The target was a bacterial GTP cyclohydrolase I, the enzyme that begins folate biosynthesis, and the sequence used may represent a single domain. Its site comprised an exposed strand edge, the neighbouring helices and several loops. The starting design, a 94-residue minibinder, laid its second strand along that edge and set two helices against the adjoining surface.

Target sequence: MVPFFSLCEHHLLPFFGTATIGYVPAGRIVGLSKIPRLVHHFVRGLQNQERLAQQVAKCLSELLKPKGVGVILHARHLCMEMRGVQIAGTVTTTSALRGVFLEDPRCRREFLDFDAKNGA

Starting binder sequence: GFNAKVATSGALKIILIQIPVAGYGNPNPKEASKEQRRKHYQQVIKDTKEDLKEAKEEGDEDSKEEIEIIEEDLEEVEELLEEVEEEIEEEEAN

Predicted complex (target, then binder):
């Protein structure tokens, strides 16, 4: 583990990547732009990287009341130092699956295939 | 941009969205200075207030629940900012 916070003026671990979101409606569908806005809110706000997928999944479950929710987050973490270069390219994948994405292998496969085609 | 797809599995409709994301992790309390945490919380508050403004301007039924989520998060980070500012004030007083 490289202590990224000790040398940089920002003292924060930058990360970037993709979030793959799926839900199965149970009568409520929101505008397509609202889901990305909520995801960006969590990514830029208070979050624990290890729990970010669960935070998003919980929020979407409460908002949409769906038959299921799936969240996969692929993140790369970079270290930048003010006095030297120390780059730690750590790729993490975290996920949260709820409802039919856990219970129905066909729903889960469709979600995972979508992630695999676009999440690399 | 983001990618979206509607798929079916049997009788079920599946809505799929893939979103590019970028950000910073929250400061590690054991390694981040009080000033780093203060700066981070101030930025989060600014971004969160912007999200809240956008949600209120839309004003639809979906926005009501979104507003409640954002307002709860704003309150939490405002409390964290207050705490770290008190820690800084105590340090400077001594």
């Amino acid at each position: 583990m490289v202590p990224f916070f000790s040398l940089c003026e920002h003292h924060l671990l930058p990360f970037f990547g993709t979030a793959t979101i799926g839900y199965v409606p149970a009568g409520r569908i929101v505008g397509l732009s609202k889901i990305p806005r909520l995801v960006h809110h969590f990514v830029r706000g208070l979050q624990n990287q290890e729990r970010l997928a669960q935070q998003v999944a919980k929020c979407l479950s409460e908002l949409l009341k769906p038959k299921g929710v799936g969240v996969i987050l692929h993140a790369r973490h970079l270290c930048m130092e003010m006095r030297g270069v120390q780059i730690a390219g750590t790729v993490t994948t975290t996920s949260a699956l709820r409802g039919v994405f856990l219970e129905d292998p066909r729903c889960r496969r469709e979600f995972l295939d979508f992630d695999a085609k676009n999440g690399a | 941009g983001f990618n979206a797809k509607v798929a079916t599995s049997g009788a079920l409709k599946i809505i799929l969205i893939q979103i590019p994301v970028a950000g910073y992790g929250n400061p590690n309390p054991k390694e981040a200075s009080k000033e780093q945490r203060r700066k981070h919380y101030q930025q989060v508050i600014k971004d969160t207030k912007e999200d809240l403004k956008e949600a209120k301007e839309e004003g639809d039924e979906d926005s009501k629940e979104e507003i409640e989520i954002i307002e709860e998060d704003l309150e939490e980070v405002e409390e964290l900012l207050e705490e770290v500012e008190e820690e800084i004030e105590e340090e400077e007083a001594n």

All structures and binding outcomes were computed rather than measured. Each variant was made from, and compared with, the best design at that point, termed the reference.

With E54W, predicted affinity was neither raised nor lowered relative to the reference. Binder Glu54, in the first helix, had only grazed target Arg37, and tryptophan found no lasting partner. The added bulk apparently had little to act on, and the edit was not kept.

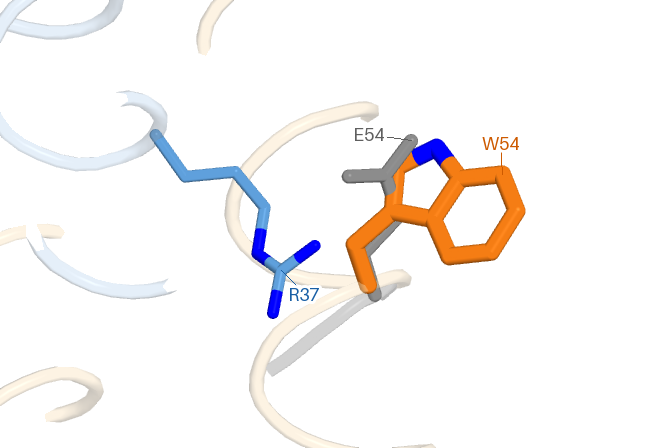
E54W beside target Arg37, with the old side chain gray, the new one orange and target residues blue. Only one of the repeated predictions is pictured each time, with dashes for its possible hydrogen bonds; the text follows the consensus of the predictions, so the two can differ.

D51Y made the modelled interaction weaker. In the same helix, binder Asp51 had formed a salt bridge with target Arg44, whereas tyrosine rested on target Arg37 and His41. Binder Asn26 and Tyr41 also left target Leu46. The new packing probably did not repay these losses.

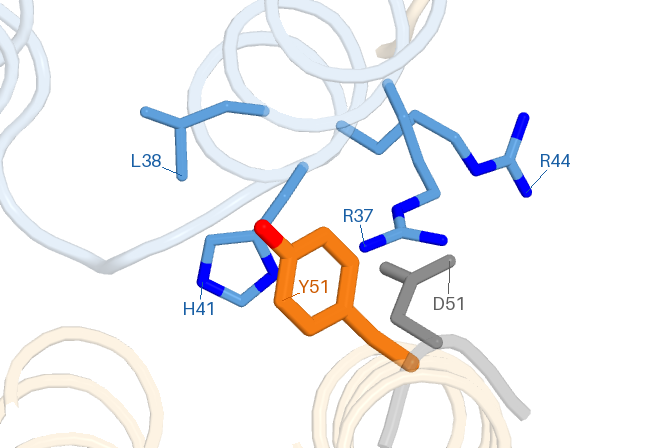
D51Y with target Arg37, Leu38, His41 and Arg44.

In the variant combining Q36E, E58Q, E65Q and D73E, predicted recognition was poorer. Among these helical binder positions, Gln58 gave up salt bridges to target Lys34 and Arg37, and Gln65 reduced a salt bridge with target Arg28 to a hydrogen bond. Binder Glu73 moved from target His41 to Phe42, while binder Glu36 gained packing on target His11. Removing acids from a basic surface was a plausible cost, although no edit was isolated.

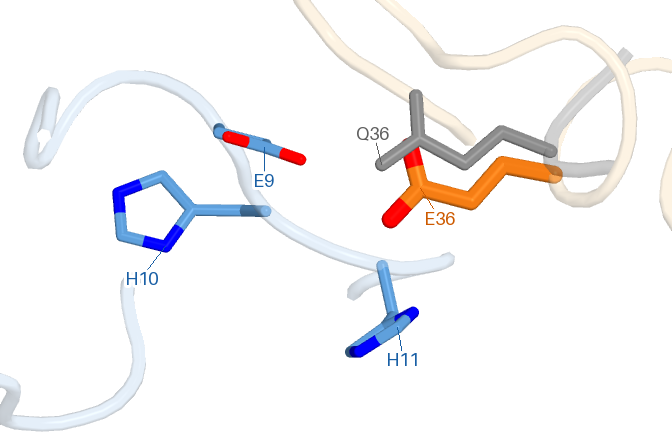
Q36E with target Glu9, His10 and His11, the old binder laid onto the new pose.

Introducing E66D gave looser predicted binding. Binder Glu66, in the second helix, had paired with target Arg37 and packed on Leu38. Aspartate, one methylene shorter, paired with target Lys34 and Arg37 but no longer reached Leu38, and binder Glu58 lost its own bridge to Lys34. Length therefore seemed to matter as well as charge.

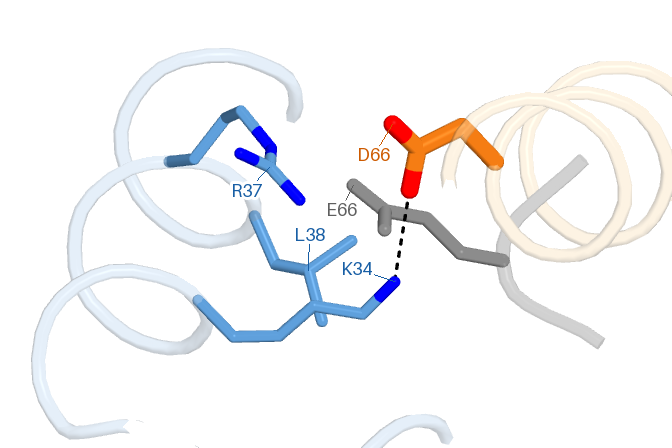
E66D with target Lys34, Arg37 and Leu38.

In the presence of A7E, computed binding appeared unaffected. Binder Ala7, in the first strand, had lain at the fringe of target Glu110. Glutamate brought a like charge close to it, and the salt bridge from binder Lys5 to Glu110 disappeared. The contacts did not explain why this was tolerated, and the reference stood.

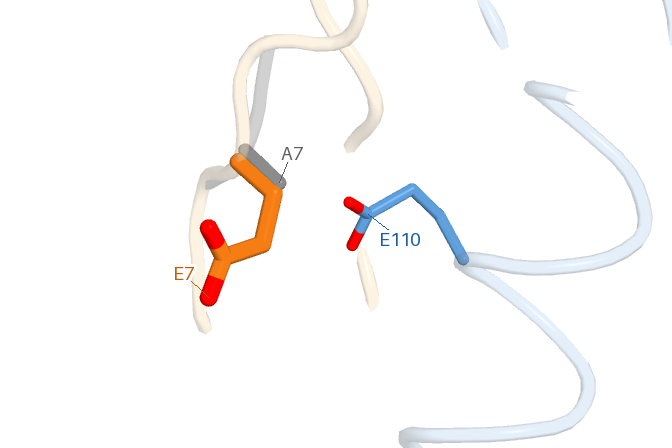
A7E beside target Glu110.

Versus the reference, V21R was predicted to bind far worse. Binder Val21, in the second strand, had shared a backbone hydrogen bond with target Gly17 and packed on Gly17, Thr18 and Val43. Arginine touched only target Phe16, and the binder shifted its pose. A long, charged side chain probably could not be accommodated where compact valine had supported the strand pairing.

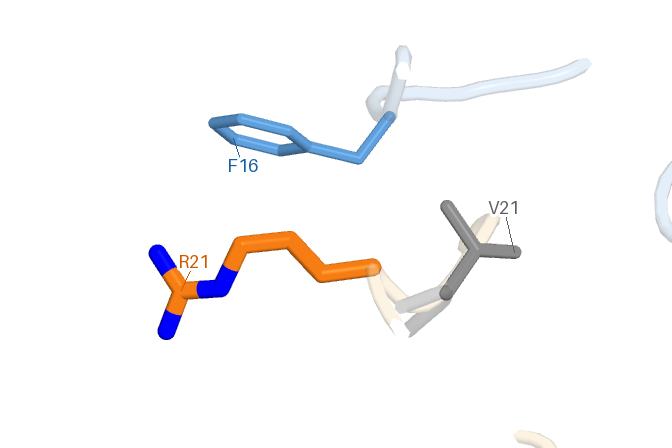
V21R with target Phe16, the old binder laid onto the new pose.

With I70Y, predicted affinity was raised. Binder Ile70, in the second helix, had packed on target His41 alone, whereas tyrosine covered both His41 and Leu38. The broader ring presumably fitted this helical face more fully. Elsewhere, binder Glu54 gained a salt bridge to target Arg37, and binder Gln18 a hydrogen bond to the backbone of target Asn118. This variant became the reference.

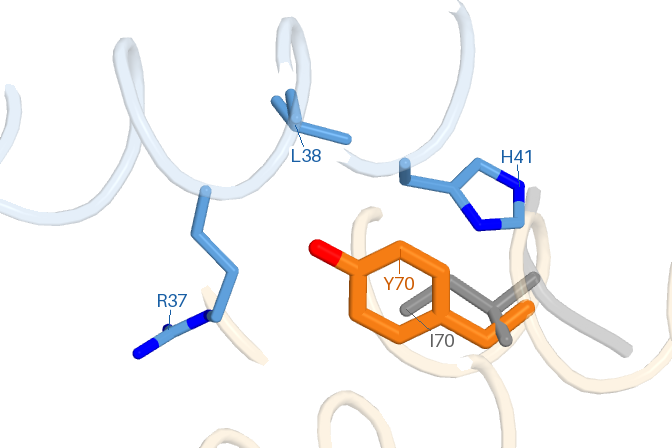
I70Y with target Arg37, Leu38 and His41.

Relative to that reference, Q18N made the predicted interaction weaker. From the second strand, binder Gln18 had hydrogen bonded to target Thr20 and the backbone of Asn118 and Gly119, and had packed on Phe114 and Asn118. Asparagine kept only marginal contacts, suggesting that in this setting the shorter amide could not reach those partners.

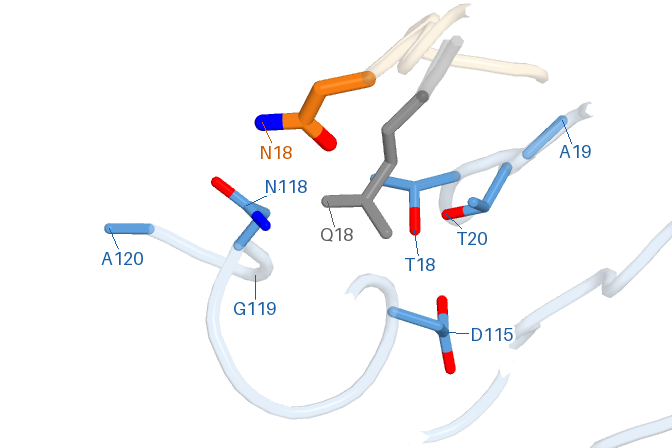
Q18N with target Thr18, Ala19, Thr20, Asp115, Asn118, Gly119 and Ala120.

In the variant carrying I19F, H40Y, V44F and E54A, modelled recognition was improved. Binder Phe19 kept the backbone bond to target Ala19 and extended the packing on target Pro36, Val39 and His40 to Ala19 and Ile21. In the binder's first helix, Tyr40 hydrogen bonded to the backbone of target Arg44 as well as Gly45, and exchanged packing on Leu12 for Leu46. Binder Phe44 spread from target Gly45 onto His41 and Arg44, while binder Ala54 gave up the bridge to target Arg37. Wider coverage by aromatic rings was a likely benefit, though no edit could be credited separately. All four were carried forward in the new reference.

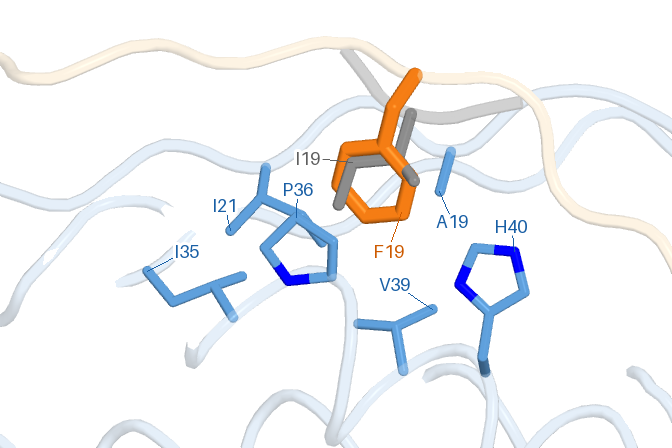
I19F with target Ala19, Ile21, Ile35, Pro36, Val39 and His40.

Introducing F19N, P20Y, V21H and E65W gave far looser predicted binding. No reliable pose emerged, so new contacts could not be assigned. Binder Phe19 and Val21 had anchored the paired strand, binder Pro20 had scarcely met the target, and binder Glu65 had packed on target Leu63. Placing polar groups at both nonpolar anchors may have undone the pairing, but the other edits could also have contributed.

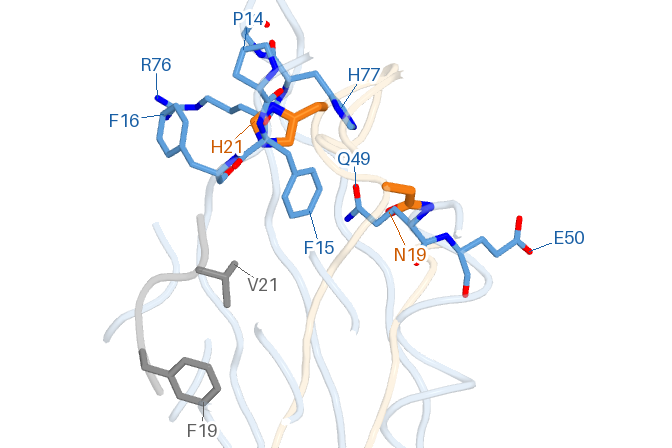
V21H and F19N, with the variant laid onto the earlier design's pose, and target Pro14, Phe15, Phe16, Gln49, Glu50, Arg76, His77 and Leu78.

In the presence of K13I, computed binding appeared greatly diminished. Binder Lys13, in the second strand, had made little contact, whereas isoleucine formed a backbone hydrogen bond with target Tyr23 and packed on Tyr23 and Pro25. However, the pose shifted, and binder Lys5 and Ala7 lost their hold on the target helix bearing Glu110. The local gain apparently came at the expense of the wider fit.

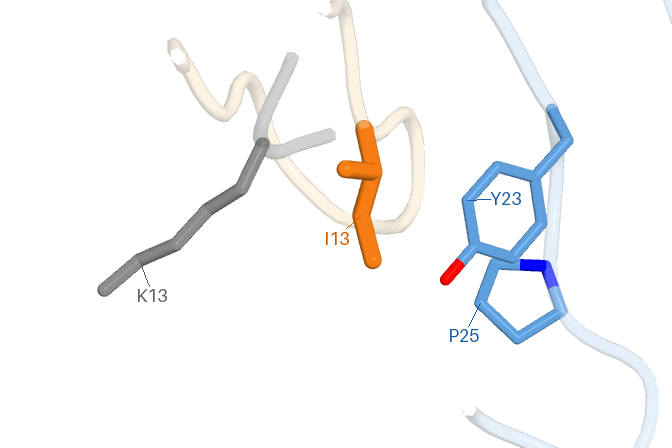
K13I with target Tyr23 and Pro25, the old binder laid onto the new pose.

Versus the reference, the combination of L16F, E31D, E66D and D73E was predicted to bind far worse. Binder Phe16 extended the leucine's contacts with target Phe111 and Phe114 to Gly22, Phe101 and Glu110, but in a displaced pose. Binder Asp66 lost all steady contact, binder Glu73 left target His41 for Lys34, and binder Asp31 met target Arg51. Crowding at the strand was one possible cause, although E66D had already been unfavourable alone.

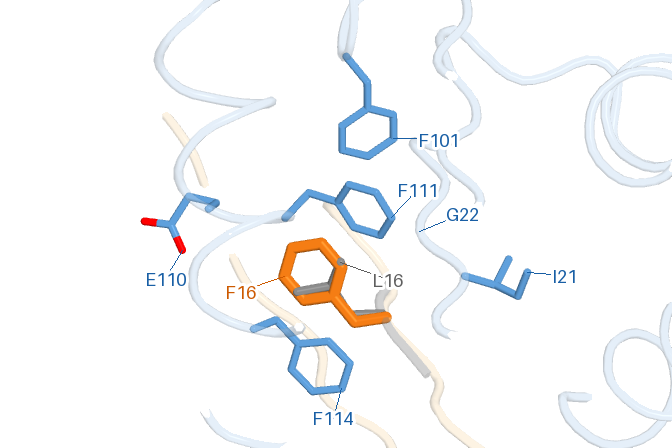
L16F with target Ile21, Gly22, Phe101, Glu110, Phe111 and Phe114.

With the loop edits N26V and S33Y, predicted affinity was sharply lowered. Binder Val26 largely lost the asparagine's packing on target Leu46. Binder Ser33 had barely approached target Glu9, whereas tyrosine lay against target Phe42, Gln55 and Lys58 and hydrogen bonded to the Cys59 backbone. These contacts belonged to a shifted pose in which binder Phe19 left target His40, so they probably replaced a better arrangement.

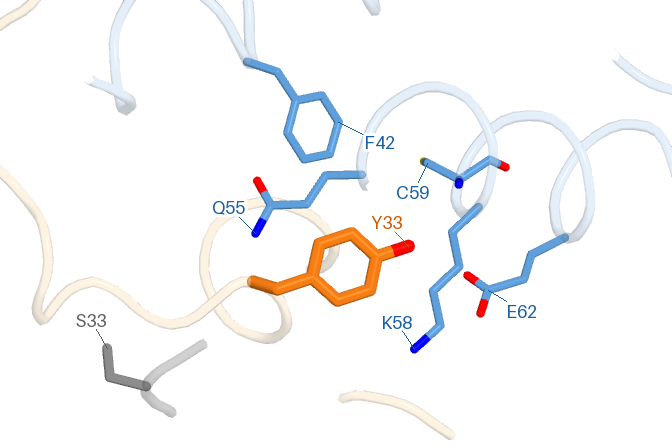
S33Y with target Phe42, Gln55, Lys58, Cys59 and Glu62, the old binder laid onto the new pose.

Together, Y24M, K39L, T48A and E66I made the modelled interaction much weaker. In a binder loop, Met24 kept target Leu12 but exchanged Arg44 for Pro14. In the binder's first helix, Leu39 lost the hydrogen bond to the target His10 backbone, and Ala48 mostly withdrew from target His41. Binder Ile66 could not form salt bridges with target Lys34 and Arg37, and both it and binder Tyr70 left target Leu38. The losses may have been cumulative.

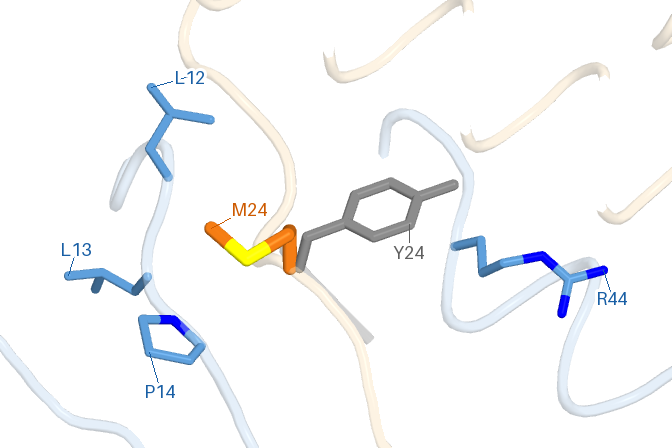
Y24M with target Leu12, Leu13, Pro14 and Arg44.

In the variant with I14Q, F19Y, D47R and D62T, predicted recognition was poorer. Binder Gln14 and Tyr19 retained their predecessors' partners, and Gln14 added a hydrogen bond to the target Cys107 backbone. Binder Arg47 bonded to the backbone of target Arg44, while binder Thr62 replaced a salt bridge to target Arg28 with packing. The contacts alone did not explain the decline. Burying polar groups among target Val24, Phe101, Ile21 and Val39, or placing one arginine beside another, may have been costly.

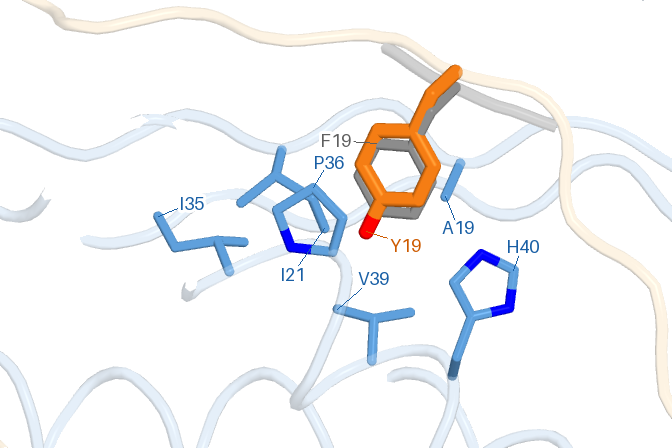
F19Y with target Ala19, Ile21, Ile35, Pro36, Val39 and His40.

Introducing Q18N and D62V gave tighter predicted binding. Binder Asn18 now hydrogen bonded to target Thr20 and the Ala19 backbone, while preserving packing on Phe114 and Asn118. In the second helix, binder Val62 surrendered the bridge to target Arg28 but packed on Arg28, Val30 and Lys34, a setting where the nonpolar stems of the basic residues could suit valine. Because Q18N alone had been unfavourable in an earlier reference, its effect may have depended on the intervening edits, or D62V may have outweighed it. Both edits were kept.

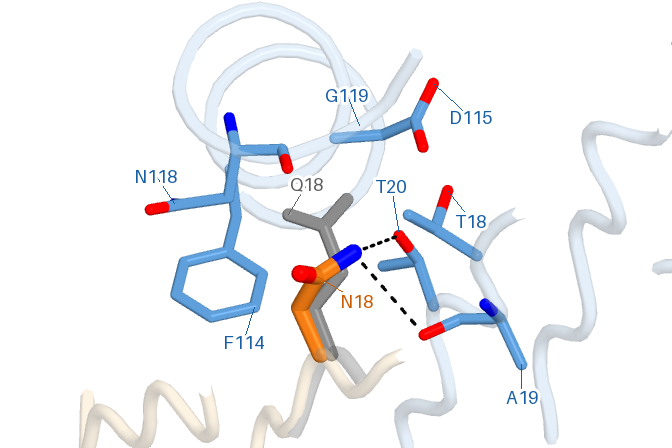
Q18N with target Thr18, Ala19, Thr20, Phe114, Asp115, Asn118 and Gly119.

This last variant was the best design overall. It carried Q18N, I19F, H40Y, V44F, E54A, D62V and I70Y, had a confidently modelled interface, and was predicted to bind far better than the starting design.

Final binder sequence: GFNAKVATSGALKIILINFPVAGYGNPNPKEASKEQRRKYYQQFIKDTKEDLKAAKEEGDEVSKEEIEIYEEDLEEVEELLEEVEEEIEEEEAN

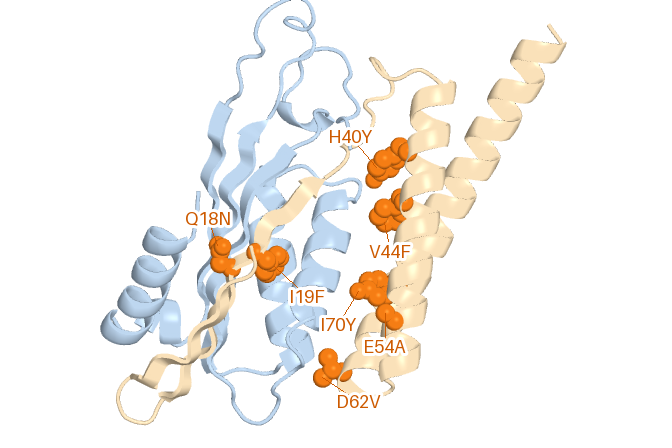
The final complex, with the target pale blue, the binder pale orange and side chains that differ from the start shown as orange spheres.

Overall, the predictions favoured a binder strand paired with the target backbone at Phe15, Gly17, Ala19, Ile21 and Tyr23. Along it, they favoured nonpolar side chains: binder Ile14 and Leu16 against the target's Phe101, Phe111 and Phe114, binder Phe19 against target Ile21, Pro36 and Val39, and a compact valine at binder position 21. An amide at binder position 18 served target Thr20, with the preferred length apparently depending on context.

On the binder's helices, the favoured designs placed aromatic rings over the target surface from Leu38 to Leu46, with the clearest evidence for binder Tyr70 and joint support for Tyr40 and Phe44. They also kept binder Glu58, Glu65 and Glu66 opposite target Arg28, Lys34 and Arg37, although acids at binder positions 54 and 62 were dispensable in combination with other edits. The predictions disfavoured shortening binder Glu66, replacing binder Asp51 with tyrosine, and putting polar or charged groups at the strand's nonpolar anchors. They likewise disfavoured edits that gained local contacts while displacing the binder as a whole.